# A helical minibinder against a Bacillaceae DUF4362 protein

A leucine projects from a β-strand of the target, a DUF4362 domain-containing protein from Bacillaceae, and the starting binder cradles it between successive turns of a helix. Acidic, polar and hydrophobic residues make up the rest of the site. All structures and effects described here are predictions from computational models, untested by experiment.

Target sequence: MRRATIGLLLLLHMMSGCQQYGIKNIGVEQVVDNHNQIENLDGLNRFIDKVKKGKEAKVNFVSYGIEGQRMVERLIFNGKQINISASVDGDSLEEYMCKDIFMKVEETEKKYILSECTGSSGESDGKEILTVPNE

Starting binder, 63 residues: NQLKKKKEKKKKYLFLYYLRAKRYIRSNNGGLSREEVEEEIEILEEILRQMLEAVDQEEEEEQ

This is the structural model for those sequences.
């Protein structure tokens, strides 16, 4: 048990070295789930707003695994539908399409949901991609 | 090598599915407190660690 503390400190040091690849590095906004601390959540709100207006938009949603795996979900709205491409450490693993994205406010949380999705193991009425506490 | 690349891709799919399971737990918490939800996620993460280690052990077992 006591040795797990040293392993945790090493993992924390490795994780802190990635912030340089932030929001503007590729010309597309990055929204980052950093262990339940969401960086640049407004990037997702701006994406949703453009989708509502029928405007082309892109956003990357980044998540990290417990061993430092970096998942990137690229959301690309072409004016008609949203393409989602999921990759882990640079390898594209899945791609699917959804007609809409919206934010749903609940009692203590708000949820970001992709809807009318196809191209995975079946048609889905909603894929919840992020849940955050209400402000 | 080809075997190592196959095993690394398998681990990447395990991470993808883990992340989706975590999102599901947080969205469909059934009235659990935030602490109780995080406890369930910790269990899921331990299962993920064990699965990843099992994939790595397959690579070492060739001896």
């Amino acid at each position: 048990m006591r040795r797990a503390t040293i392993g945790l400190l090493l993992l924390l040091h490795m994780m802190s070295g990635c912030q340089q690849y932030g929001i503007k590095n590729i010309g597309v906004e990055q929204v980052v789930d950093n262990h339940n601390q969401i960086e640049n959540l407004d990037g997702l709100n701006r994406f949703i707003d453009k989708v509502k207006k029928g405007k082309e938009a892109k956003v990357n949603f980044v998540s990290y695994g417990i061993e430092g795996q970096r998942m990137v979900e690229r959301l690309i709205f072409n004016g008609k539908q949203i393409n989602i491409s999921a990759s882990v450490d640079g390898d594209s693993l899945e791609e699917y399409m959804c007609k809409d994205i919206f934010m749903k406010v609940e009692e203590t949380e708000k949820k970001y949901i992709l809807s009318e999705c196809t191209g995975s193991s079946g048609e889905s009425d909603g894929k919840e991609i992020l849940t955050v506490p209400n402000e | 090598n080809q075997l190592k690349k196959k095993k690394e891709k398998k681990k990447k799919y395990l991470f993808l599915y883990y992340l989706r399971a975590k999102r599901y737990i947080r969205s469909n918490n059934g009235g659990l407190s935030r602490e109780e939800v995080e406890e369930e996620i910790e269990i899921l993460e331990e299962i993920l660690r064990q699965m990843l280690e099992a994939v790595d052990q397959e690579e070492e077992e060739e001896q």

The leucine is target L93, contacted by binder K9, K12, Y13 and L16. Helix 1 runs across the target's strands, while helix 2 rests against loop residue I66. Each mutant is built on, and compared with, the baseline, meaning the best design so far.

## The loop and the end of helix 1

E45F replaces a helix 2 glutamate that lies against target I66. This edit is predicted to impair binding. The phenylalanine meets the same isoleucine and finds no further partner, so its bulk may simply be difficult to accommodate beside the loop.

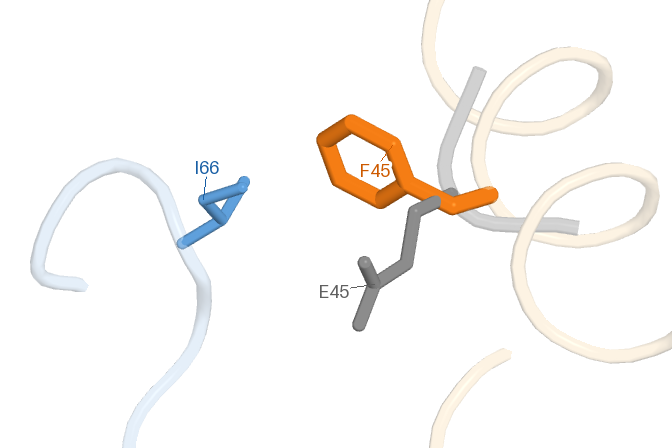
E45F beside target I66, with the old side chain in gray, the new one in orange and target residues in blue. These views use one predicted model apiece and draw its polar contacts as dashes; the discussion ignores those that don't recur across predictions.

S27A removes a hydroxyl from a residue that hydrogen-bonds to target E128, packs against it, and makes a backbone hydrogen bond with target K111. Binding is predicted to improve, and the mutant becomes the baseline. Alanine keeps the backbone bond and packs against both residues, while binder N29 gains a hydrogen bond to target E109. A snug methyl group seems to be worth more here than the serine's polar contact.

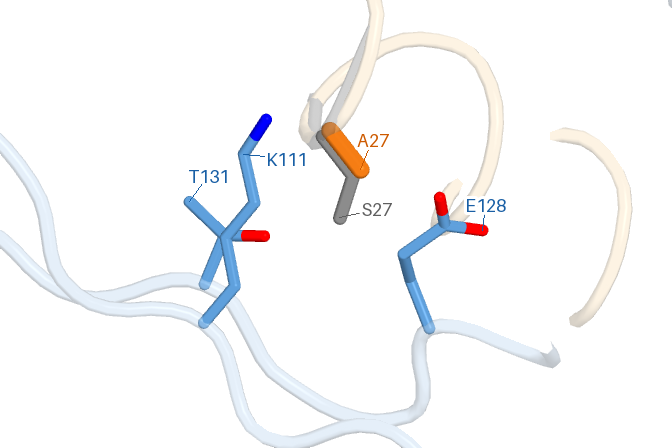
S27A with target K111, E128 and T131, the old binder superimposed on the new pose.

## Helix 1 across the strands

F15Y/R23K/A27Q/I43E alters the new alanine, an isoleucine with no stable contact, and two well-connected residues. F15 touches target Y64, G65, Q69, M71 and V88. R23 forms a salt bridge with target E73, hydrogen-bonds to S63 and the I129 backbone, and packs against F61 and I129. The combination is predicted to impair binding severely. The binder shifts, and Y15 hydrogen-bonds to target E67 and Q69 but leaves Y64, G65 and M71. K23 keeps the salt bridge without arginine's hydrogen bonds, and Q27 no longer packs against target K111. Any of these losses could contribute.

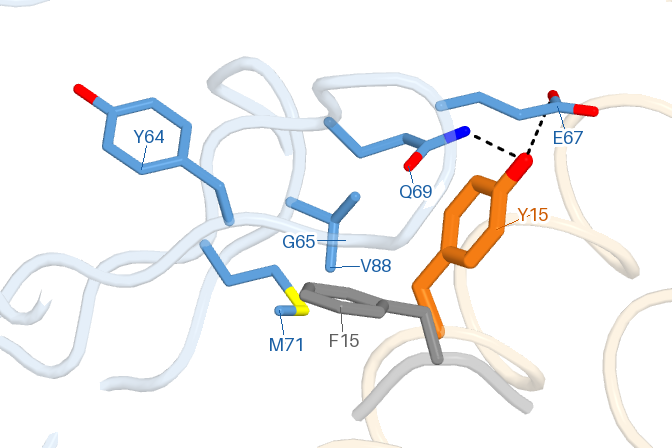
F15Y among target Y64, G65, E67, Q69, M71 and V88.

In Y13K/Y17G/Y18F, only Y13 starts with substantial contacts, packing against target L93 and hydrogen-bonding to its backbone; Y17 and Y18 just graze target E94 and I66. Predicted binding is essentially unchanged, so the baseline stays. The pose shifts, K13 only brushes the leucine, and the other two positions lose touch. The contacts do not explain why this costs so little.

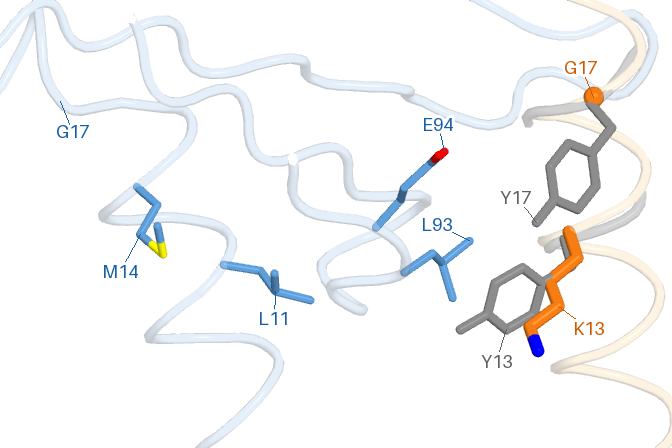
Y13K and Y17G, with target residues including L93 and E94.

R23E/R49E/L52F reverses the charge of the arginine paired with target E73 and of another lying on I66, and enlarges a leucine that skims target E67. A large impairment of binding is predicted, with no reliable pose. Repulsion from the target's glutamates is plausible, although the phenylalanine may share the blame.

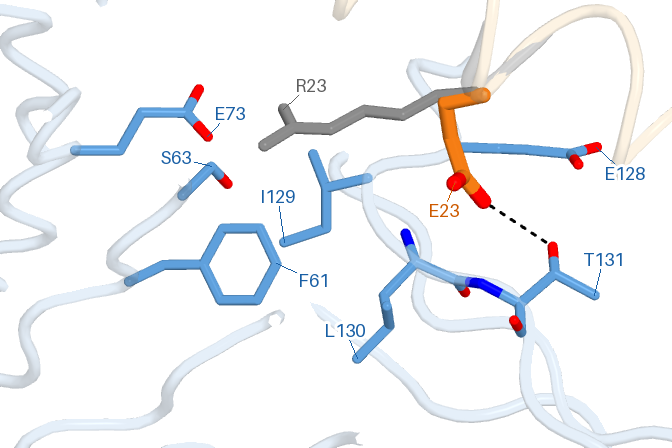
R23E with target F61, S63, E73 and I129.

R23N alone shortens the arginine that reaches target F61, S63, E73 and I129. It is predicted to impair binding. Asparagine retains only the packing and backbone hydrogen bond with I129, and binder F15 loses target Y64, G65 and M71. In this baseline, nothing appears to replace arginine's reach and charge.

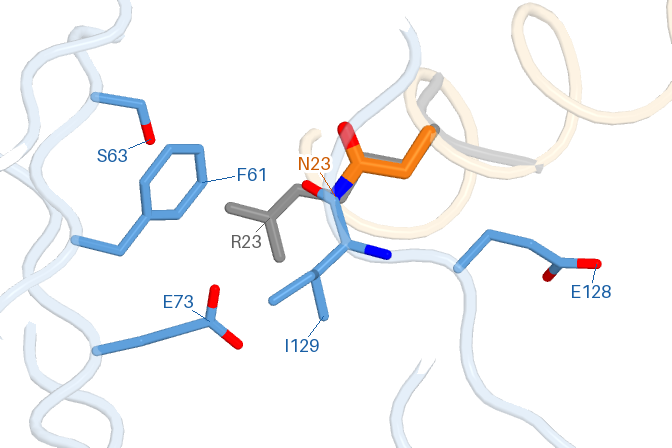
R23N with target S63, E73 and I129.

Y17I/A27E/M51T changes the tyrosine grazing target E94, the alanine against target K111 and E128, and a methionine without steady contacts. Together they are predicted to impair binding greatly. I17 and T51 make no lasting contact. E27 hydrogen-bonds to the backbone of target E128 but brings like charges together, which may help drive a shift that separates binder K12 from target L93.

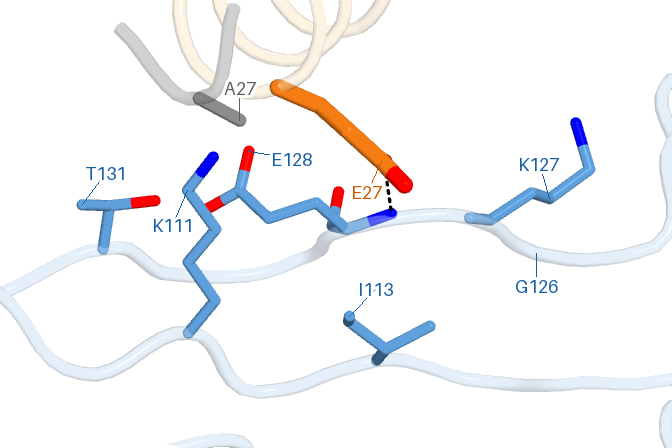
A27E near target K111, K127 and E128.

K4E/F15T/L19H changes a lysine with no stable contact, the phenylalanine spanning target Y64 to V88, and a leucine resting on target S63 and M71. The mutant is predicted to improve binding, and all three edits are carried forward. E4 remains unengaged, and T15 touches only target Q69 and V88. H19 keeps the leucine's partners and adds target Y64, including a hydrogen bond to its backbone. Binder Y18 now packs against target G65, and L52 against I66 and E67. A smaller residue at 15 may let the helices settle onto the loop, though no edit is tested separately.

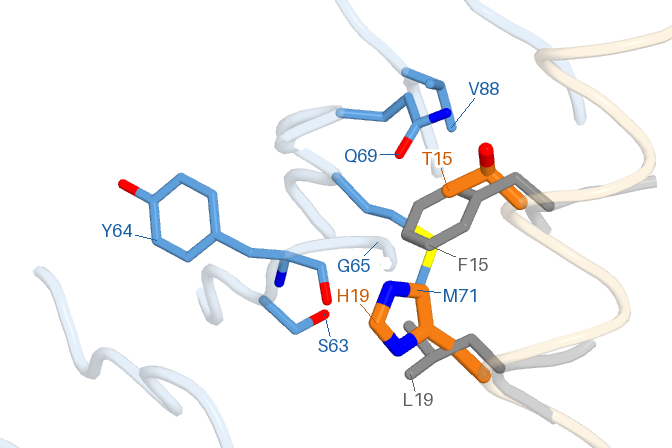
F15T and L19H with target S63, Y64, Q69, M71 and V88.

## The leucine patch and its surroundings

Y18F/R20T/R26Y/L48M edits a tyrosine on target G65 and I66, an arginine salt-bridged to target E94, another arginine on N36, and a leucine on I66. The prediction is for impaired binding. Y26 hydrogen-bonds to target N36 and M48 keeps I66, but F18 and T20 disengage, and binder K12 and Y13 each lose an interaction with target L93. These losses probably outweigh gains such as a salt bridge from binder K11 to target E67.

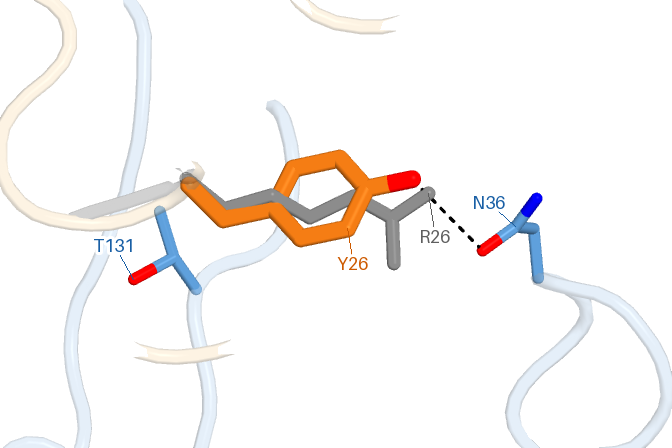
R26Y beside target N36 and T131.

L16V/E38T/L52R replaces the leucine lying on target M71, L93 and E94, a glutamate brushing target N36, and the leucine on I66 and E67. This set is also predicted to impair binding. V16 falls short of target E94, T38 makes no steady contact, and R52 gives up I66 while forming a salt bridge with E67. Binder N29 also loses target E109. The new ion pair apparently cannot make up for the reduced packing and lost hydrogen bond.

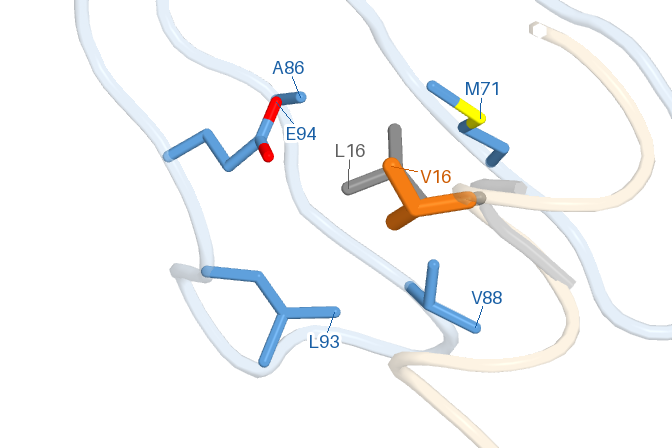
L16V with target M71, L93 and E94.

K12Q/R20H/R26H/E38P includes the lysine that packs against target V88, D91 and L93 and forms a salt bridge with D91. The other edits affect R20, paired with target E94, and the two residues near target N36. Binding is predicted to be strongly impaired. Q12 and H20 offer hydrogen bonds in place of salt bridges, Q12 leaves target L93, H26 makes only glancing contacts, and P38 makes none that last. Binder E8 also approaches the like-charged target D91. Lost charge complementarity is a likely cause, and proline may additionally distort helix 2.

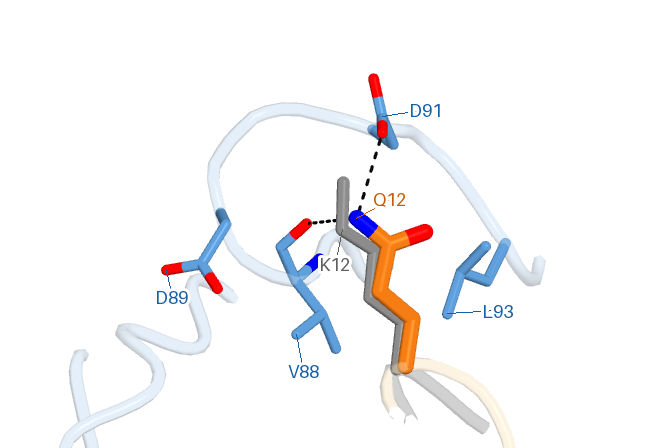
K12Q with target V88, D89, D91 and L93.

R20Y/R23N/E45D/L48A removes the arginines paired with target E94 and E73 and shortens two residues on target I66. These edits are predicted to improve binding and together form the new baseline. Y20 hydrogen-bonds to target E94 and packs against both it and K127. N23 packs against target I129, D45 stays on I66, and A48 scarcely reaches it. Binder T15 gains target M71 and a hydrogen bond to Q69, while L16 trades target M71 for A86. R23N was unfavorable alone, so its effect appears to depend on context: the tyrosine may compensate, as may H19, which in this design hydrogen-bonds to target E73.

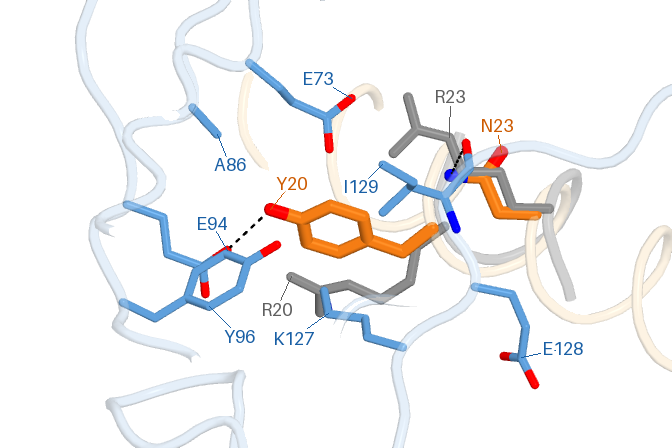
R23N and R20Y with target E73, E94, K127 and I129.

## The C-terminal strand and the flanking contacts

A27Q, now on its own, enlarges the alanine against target K111 and E128. The edit is predicted to impair binding. Glutamine hydrogen-bonds to the backbone of target E128 but leaves K111. Binder R34 gains a salt bridge to target E109, while N29 loses that partner and N23 loses target I129. Taken with the serine and glutamate variants, this suggests that the position suits a small nonpolar group.

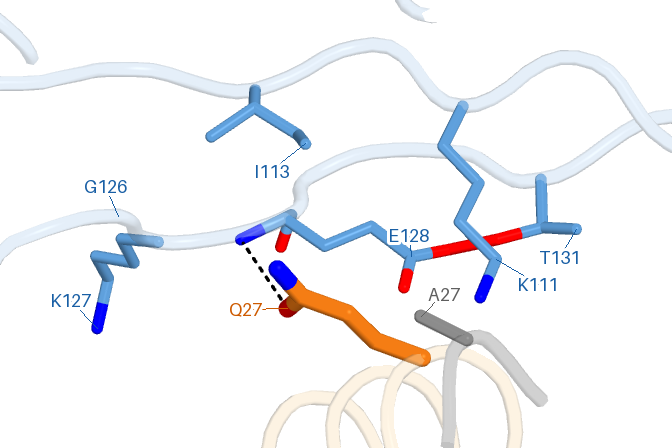
A27Q near target K111, K127 and E128.

R34L replaces a helix 2 arginine resting on target P133. It is predicted to leave binding about the same and is not retained. Leucine spreads over target T131, V132 and P133, so extra hydrophobic contact at this edge seems to offer little net benefit.

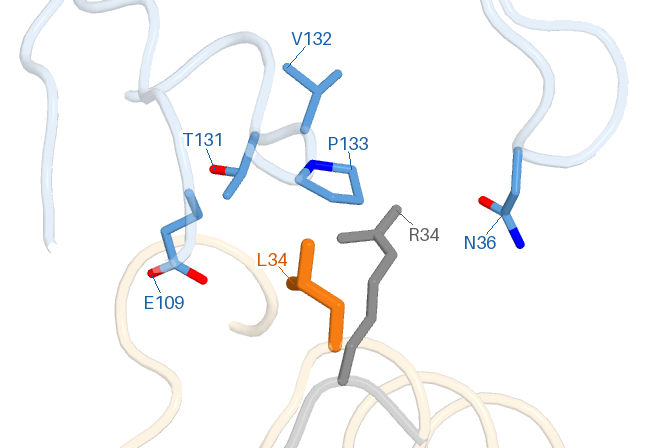
R34L with target T131, V132 and P133.

Y17R/D45Y/L52F alters a tyrosine that now hydrogen-bonds to target E94 and packs against S121, along with the aspartate on target I66 and the leucine on I66 and E67. Severe impairment of binding is predicted, and no dependable pose emerges. Two aromatic rings may crowd the loop, consistent with the earlier mutants carrying F45 or F52, but the loss of Y17 could also matter.

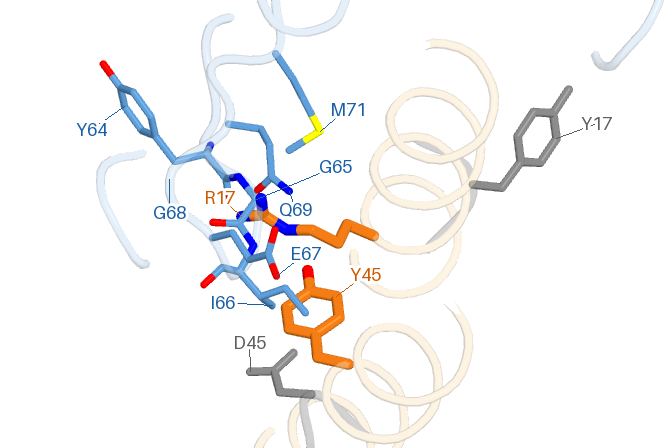
Y17R and D45Y with target residues including I66 and E67, the mutant superimposed on the earlier design's pose.

Y13E/T15I/L16K/R34F changes the tyrosine on target L93, the threonine on Q69 and M71, the leucine on A86 and L93, and the arginine on P133. The combination is predicted to impair binding markedly. E13 hardly reaches target L93, I15 packs against Q69 without a hydrogen bond, and F34 moves to target N36. K16 forms a salt bridge with target E94, while binder Y17 loses its bond to that residue. Placing charged groups around the target's leucine probably carries a desolvation cost, though the edits cannot be separated.

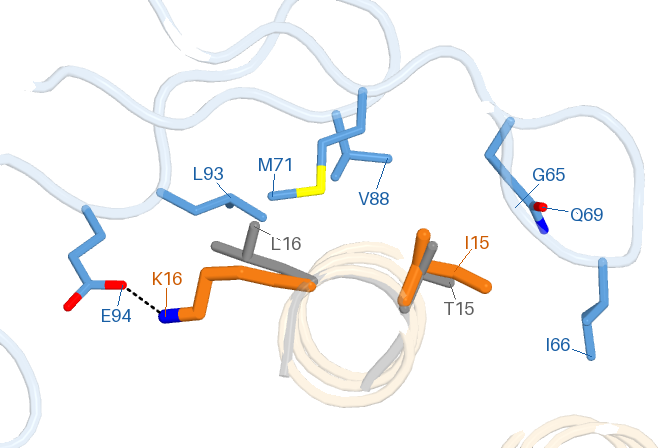
L16K and T15I with target Q69, M71, V88, L93 and E94.

## The interface as a whole

The best design carries K4E/F15T/L19H/R20Y/R23N/S27A/E45D/L48A. It has a confidently modelled interface and is predicted to bind far better than the starting design.

Final binder: NQLEKKKEKKKKYLTLYYHYAKNYIRANNGGLSREEVEEEIEILDEIARQMLEAVDQEEEEEQ

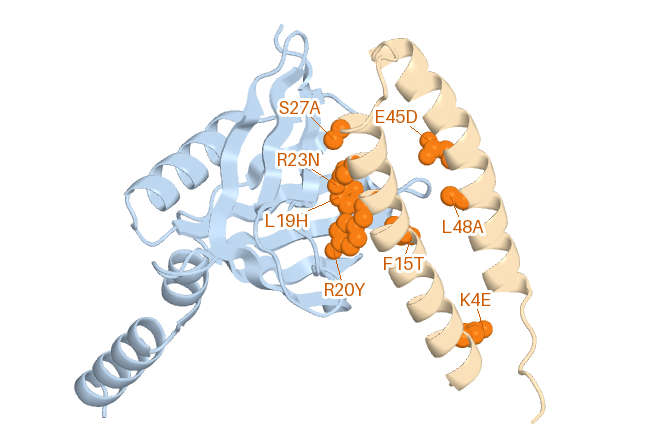
The final complex, with the target in pale blue, the binder in pale orange and side chains that differ from the start as orange spheres.

The predictions favor a binder whose first helix carries most of the interface. Around target L93, they favor lysine at 12 to pair with target D91 and leucine at 16; tyrosine at 13 contributes contacts, although one mutant tolerates its loss. Mid-helix, the preferred set is threonine at 15 for target Q69, histidine at 19 for M71 and E73, and tyrosines at 17 and 20 for E94. Position 23 meets target I129, with arginine preferred in the early baseline and asparagine accepted once its neighbors change. Most of these preferences come from combined edits.

The clearest isolated preference is for alanine at 27, against target K111 and E128. On helix 2, the target's I66 loop appears to suit a small acidic residue at 45 and leucine at 52. The predictions argue against aromatic bulk at those two positions, long polar side chains at 27, and glutamates that face target E73 or E128.